# A minibinder for the sterol carrier protein of Thermoplasmatales

A methionine sat in the middle of this site on the sterol carrier protein from Thermoplasmatales, within reach of both helices of a 73-residue minibinder. More methionines lay alongside it, making a largely helical, hydrophobic patch with basic residues at its rim.

Target sequence: MAKFPSDEWAKEYTEKLNSNPAYAEAGKTWDDSLTFVVQPDETYNDSWYLYLNLKAGKCIDSKVGKAESDVPKATFKYMGKYSNWVKLIKGEIDPIQGLMTGKFKLDGSMMKIMRYTNAAKEMVNTAKMVDSQF

Starting binder: DDKEDKIAAAFERIMRITMEYRKKNKDDDDDDDEKVKALADKAKEFEKAAKSPDFEEEDAERFIRRLEDIVSQ

Co-folded model of the target and the binder:
Amino acid sequence: MAKFPSDEWAKEYTEKLNSNPAYAEAGKTWDDSLTFVVQPDETYNDSWYLYLNLKAGKCIDSKVGKAESDVPKATFKYMGKYSNWVKLIKGEIDPIQGLMTGKFKLDGSMMKIMRYTNAAKEMVNTAKMVDSQF
Amino acid sequence: DDKEDKIAAAFERIMRITMEYRKKNKDDDDDDDEKVKALADKAKEFEKAAKSPDFEEEDAERFIRRLEDIVSQ
Repeated sequence: MAKFPSDEWAKEYTEKLNSNPAYAEAGKTWDDSLTFVVQPDETYNDSWYLYLNLKAGKCIDSKVGKAESDVPKATFKYMGKYSNWVKLIKGEIDPIQGLMTGKFKLDGSMMKIMRYTNAAKEMVNTAKMVDSQF
Repeated sequence: DDKEDKIAAAFERIMRITMEYRKKNKDDDDDDDEKVKALADKAKEFEKAAKSPDFEEEDAERFIRRLEDIVSQ
């Protein structure tokens, strides 16, 4: 069990992503970096950044930070408040629905994301595999 | 693949229709808005349908017209 968000959570997430054969297939041609951004709300009084360097269906490098400057610049950012991240990880919303409803915002090419929606969904399915404490 | 690019462009347009409608037409709780729900449901139908190898550009345009109709009701 790992507290979300935390360094331990990020380590478990990347290990599970790299052992998820569904992500390996869905993301096999995805070669862009992506940062998850957990933004503060009334219950979470901090910011948290997880940089993921994604290549050929694997996360080949990752870094955690409390500010954008603490992590490498990524091609994509997927951003939302802590409470919306909790809903996403619990499976109450999916990553595309998160964008449609404004609960999440994307920095980067929406057209490329729409070509890789299966990869995006498998990244969230991987997050559900982490035994998260909220 | 030219077809995959056109499908992705159509999906992006569907996302924009939905997001712009929600941004312009807020209620106290936008998640309960009937048009927001209908747009989101249609976008999910598009996503599932577009995975079929039989899905054509004309099918994508029909989905877009349906979303535009929902917005204009």

All structures and effects on binding here were computed, not measured. Each mutant was compared with the reference, the best design up to that point. Residues numbered above 73 belong to the target, and every substitution was in the binder.

The central methionine was the target's M100. Binder helix 1 lay across it and across M110, M111 and M114, while helix 2 reached M100 and K121.

## E4W/A40S

E4W/A40S appeared in the prediction to impair binding. Tryptophan removed a salt bridge from helix 1 to the target's R115, and serine put a hydroxyl on helix 2 where alanine had grazed M100. The complex could not be placed reliably, and either substitution might have been responsible.

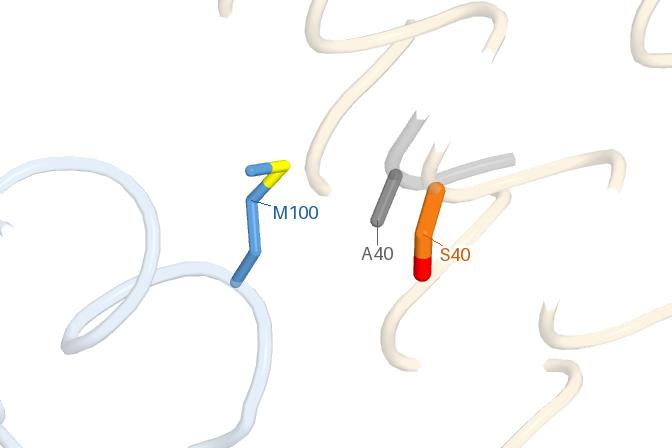
A40S near the target's M100, with the old side chain gray, the new one orange and target residues blue. Dashes in these pictures mark polar contacts in a single prediction; only those that persist from model to model count as bonds in the text.

## A8L/F11L

The A8L/F11L mutant was judged a far weaker binder in the model, which found no dependable pose. On helix 1, A8 had nestled against the target's M111, M114 and R115, and F11 against M114 and T117. Leucine may have been too large for the first spot, a poor stand-in for the ring at the second, or both.

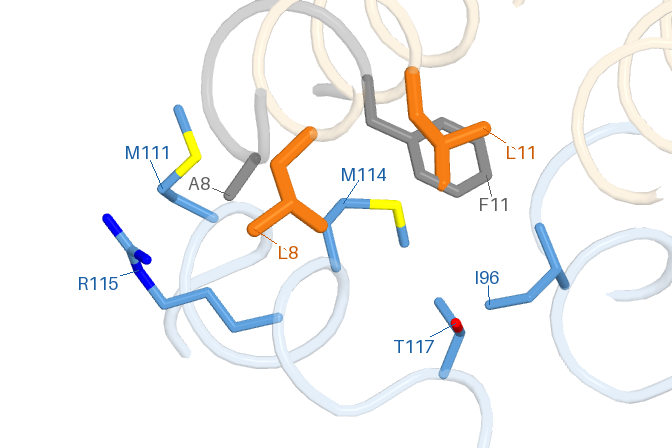
A8L/F11L with the target's I96, M111, M114, R115 and T117.

## E4A

With E4A, the binder was expected to bind about equally well. The salt bridge to the target's R115 gave way to a glancing contact. That ion pair was apparently dispensable, perhaps because the binder's D5 also paired with R115. The starting design remained the reference.

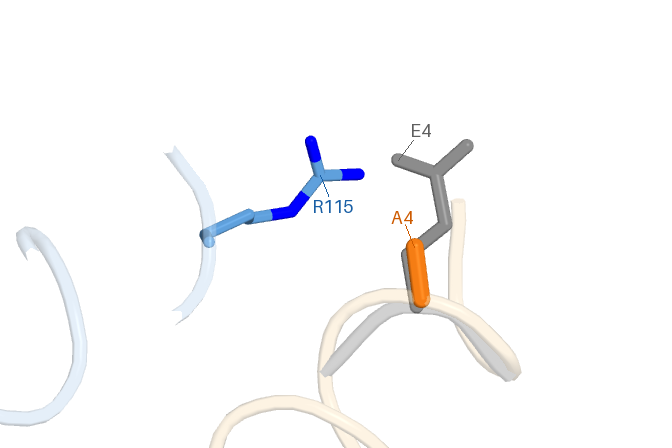
E4A beside the target's R115.

## F11L/M19S

F11L/M19S greatly weakened predicted binding and left the pose uncertain. Besides losing the F11 ring, the mutant put a small polar group where M19, farther along helix 1, had rested on the target's L99 and M100. Both mutants containing F11L had fared badly, but neither tested it alone.

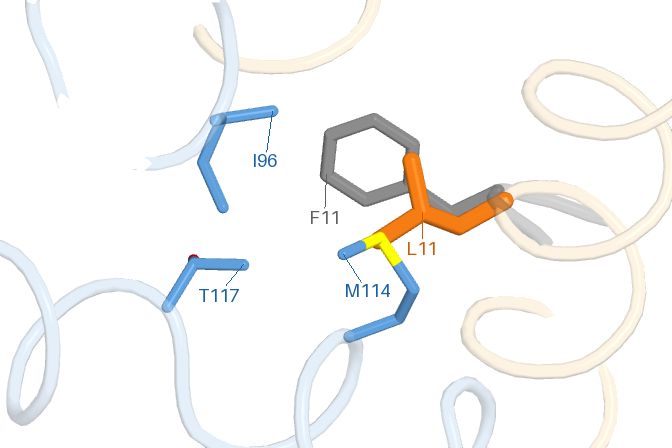
F11L, laid onto the earlier design's pose, with the target's I96, M114 and T117.

## D5F/M15V

D5F/M15V registered as a predicted gain in affinity and became the reference. Position 5 exchanged its salt bridge with the target's R115 for packing on M111. In the middle of helix 1, valine kept methionine's contacts with M100 and M114, gave up I96 and L99, and added M110.

The binder's V36 also settled on T101, while E4 lost R115 and M19 left L99 and M100. The shorter side chain at 15 may have let the helices reseat, though this mutant could not separate the two substitutions.

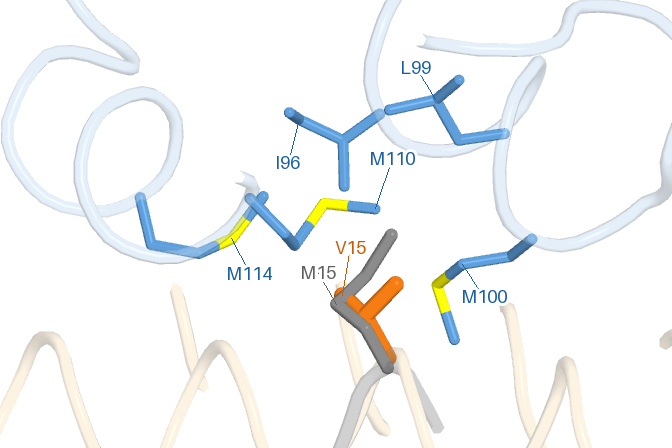
M15V among the target's I96, L99, M100, M110 and M114.

## M19I

With M19I installed, the design was predicted to be a superior binder, and it was carried forward. M19 had by then been packing on the target's M110, whereas isoleucine only brushed L99 and M110. The contacts did not explain the gain, although a hydrophobic side chain with fewer rotatable bonds may cost less to immobilize.

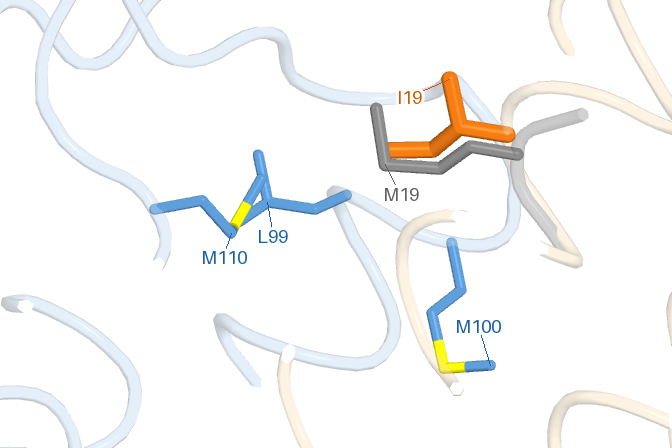
M19I near the target's L99, M100 and M110.

## I14L

I14L appeared to reduce modelled binding. Both isomers made only marginal contact from helix 1 with the target's M100, yet the binder's A8 lost M114 and A40 lost a backbone hydrogen bond to Q97. I would suspect an indirect effect on how the helices sat together.

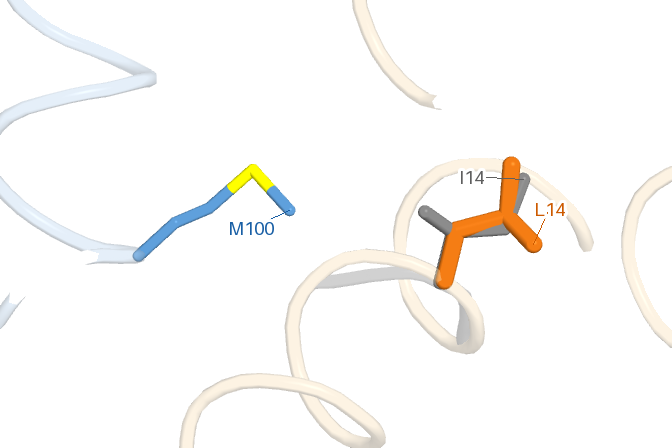
I14L beside the target's M100.

## K44P

The K44P mutant was computed to bind better and became the reference. Proline packed on the target's Q97 as lysine had, and a salt bridge from the binder's loop residue D31 to K103 disappeared. Proline usually disturbs a helix, so its compact ring or a local bend in helix 2 may have suited this spot, but the contacts gave no clear reason.

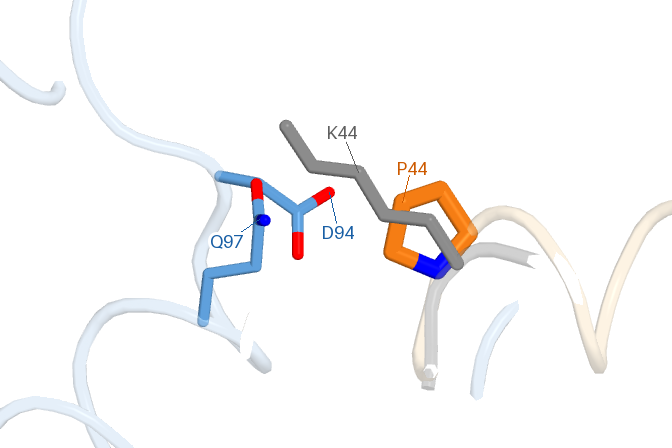
K44P with the target's D94 and Q97.

## F5D

Reverting position 5 with F5D was expected to leave binding about the same. Packing on the target's M111 was traded for the original salt bridge to R115, and the E4–R115 and D31–K103 pairs returned. This suggested that M15V had supplied most of the earlier gain, though the background had since changed. The reference kept F5.

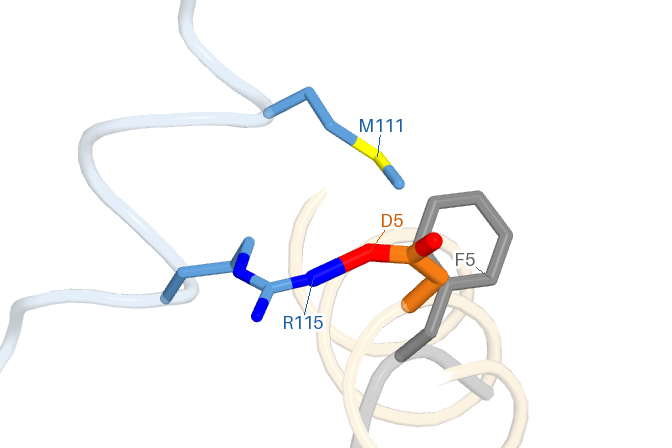
F5D with the target's M111 and R115.

## D29E

D29E had no appreciable effect on predicted binding. Aspartate in the binder's loop had no lasting contact, and the longer glutamate merely skimmed the target's K81, N84, G102 and K103. Such loose, probably solvated contacts seemed worth little, and D29 stayed.

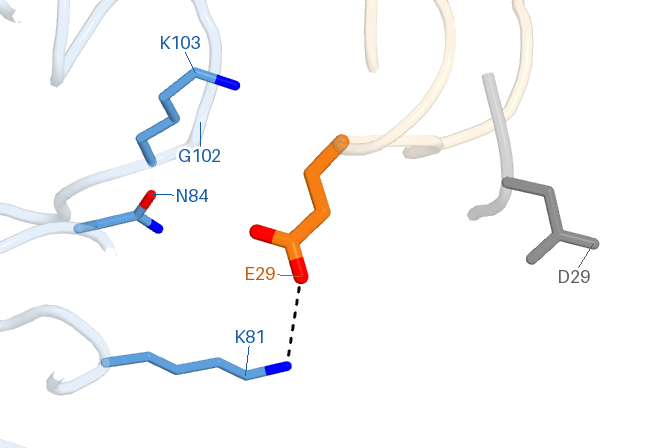
D29E, with the old binder laid onto the new pose, near the target's K81, N84, G102 and K103.

## V36I

V36I came out as essentially neutral for predicted affinity and was not kept. Either side chain packed from helix 2 on the target's T101. The binder's R22 moved its hydrogen bond from the backbone of T101 to that of M100 and picked up G102, while D31 regained K103. The extra carbon seemed to be accommodated without benefit.

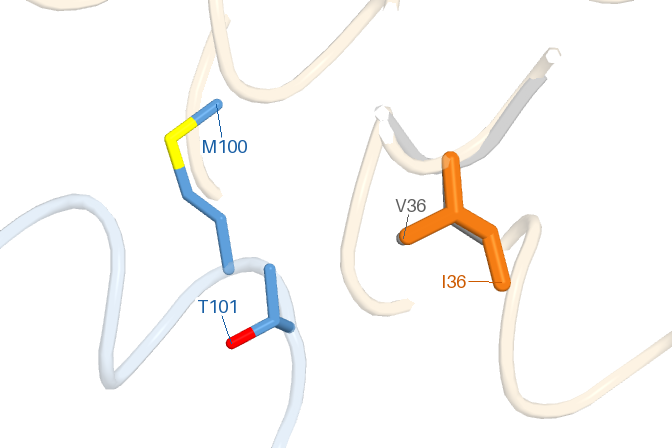
V36I beside the target's M100 and T101.

## A40I

With A40I in place, the model indicated a far inferior binder. Alanine's backbone had hydrogen-bonded to the target's Q97, while isoleucine packed on T101 instead. The binder's V36 lost T101 and P44 lost Q97, although I19 gained L99. The larger side chain probably wedged helix 2 away from the surface.

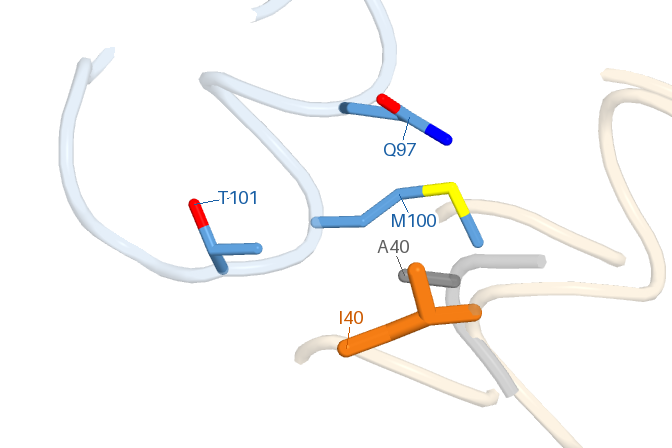
A40I with the target's Q97, M100 and T101.

## P44F

P44F appeared to impair predicted binding severely. Proline had sat against the target's Q97, but phenylalanine hardly reached it. Lysine and proline had both managed that packing, so a broad aromatic ring seemed the wrong shape for this polar edge.

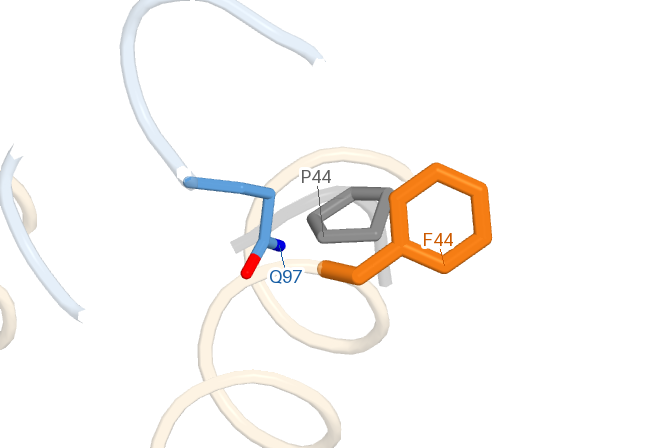
P44F beside the target's Q97.

## E4A/D29E

The E4A/D29E mutant was judged to bind worse in the model. Position 4 had no persistent contact before or after, E29 grazed the target's N84, T101, G102 and K103, and the D31–K103 salt bridge returned. None of this explained the loss. Each substitution had been neutral alone, although E4A was tested in the starting design.

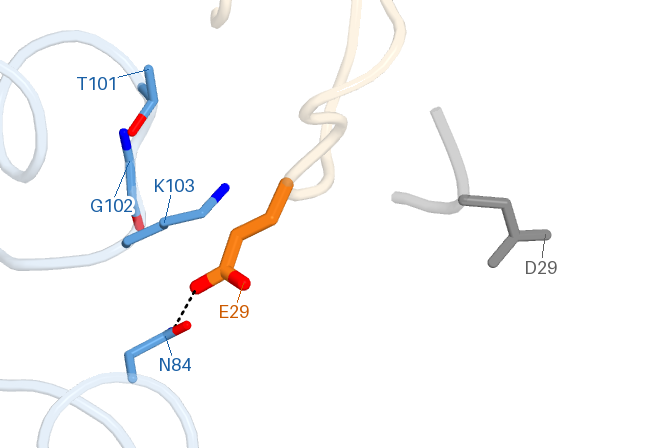
D29E, with the old binder laid onto the new pose, near the target's N84, T101, G102 and K103.

## A8M/R22I

Given A8M/R22I, the binder was expected to bind far worse, and no reliable pose emerged. Methionine added bulk where A8 lay against the target's M111, M114 and R115. Isoleucine could not supply the hydrogen bond from R22, on helix 1, to the backbone of T101. Either change could have accounted for the result.

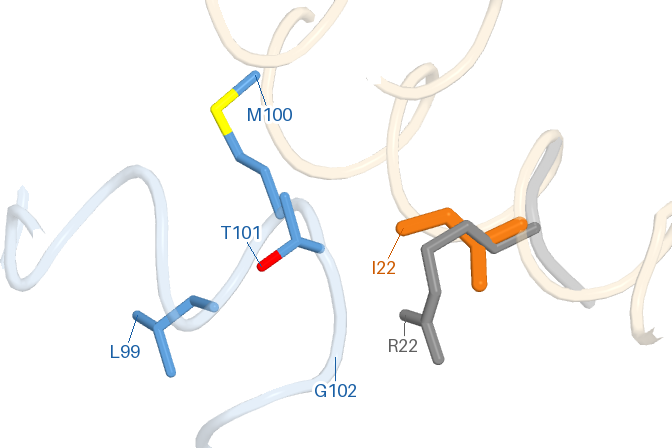
R22I, laid onto the earlier design's pose, with the target's L99, M100, T101 and G102.

## I19T

I19T sharply weakened predicted binding, leaving the complex poorly defined. Isoleucine had only lightly touched the target's L99, M100 and M110, but threonine was shorter and brought a hydroxyl to that nonpolar surface. Together with the earlier serine mutant, this suggested that hydrophobic character mattered here as well as branching.

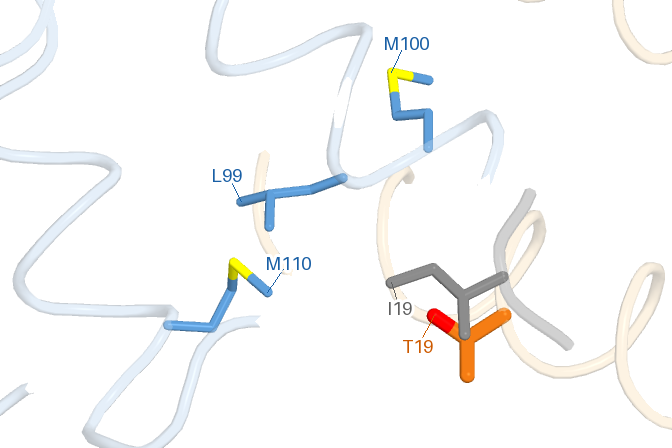
I19T, laid onto the earlier design's pose, with the target's L99, M100 and M110.

## R22Y

R22Y registered as a large loss of predicted affinity, with no trustworthy pose. Arginine had both packed on the target's T101 and hydrogen-bonded to its backbone. Tyrosine, like isoleucine before it, presumably could not match that combination of a flexible stem and a hydrogen-donating tip.

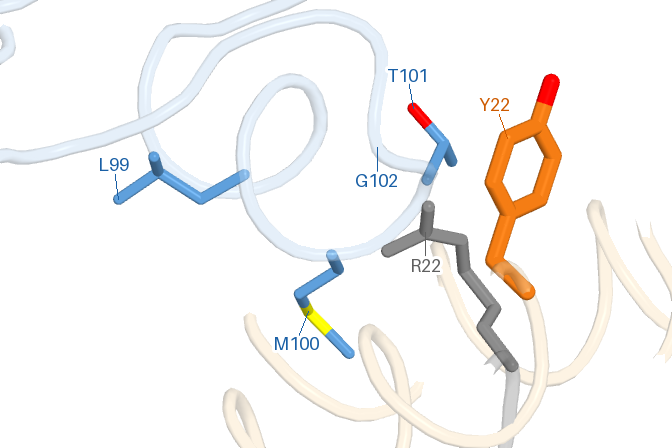
R22Y near the target's L99, M100, T101 and G102.

## The best design

The best design carried D5F/M15V/M19I/K44P. It was predicted to bind far better than the starting design, with a confidently modelled interface.

Final binder: DDKEFKIAAAFERIVRITIEYRKKNKDDDDDDDEKVKALADKAPEFEKAAKSPDFEEEDAERFIRRLEDIVSQ

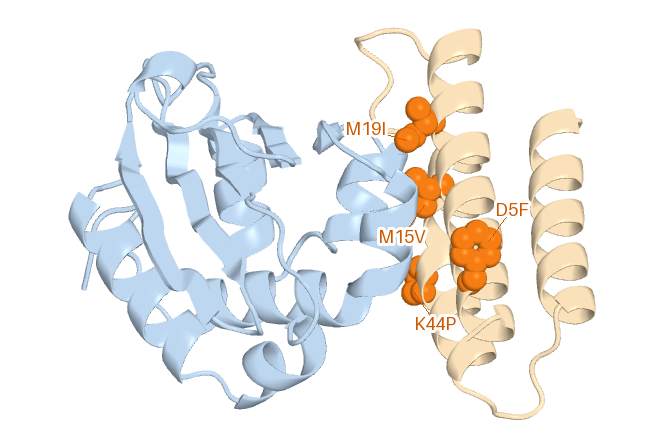
The final complex, with the target pale blue, the binder pale orange and side chains that differ from the start as orange spheres.

## What the target wanted

The predictions favored close hydrophobic packing of helix 1 on the target's M100, M110, M111 and M114. That meant compact V15, nonpolar I19 and isoleucine over leucine at 14. Small A8 and aromatic F11 also looked worth keeping, though they were changed only in double mutants. R22 was favored for its hold on the backbone of the target's T101.

On helix 2, the predictions favored alanine at 40 and proline at 44, both against the target's Q97, with valine or isoleucine at 36 against T101. The binder's A43 on M100 and E47 paired with K121 persisted but went untested.

Salt bridges to the target's R115 and K103 seemed optional, and position 5 accepted phenylalanine or aspartate. The predictions argued against added bulk at 40, an aromatic ring at 44, small polar residues at 19 and replacing R22, and against assuming that separately neutral substitutions would stay neutral together.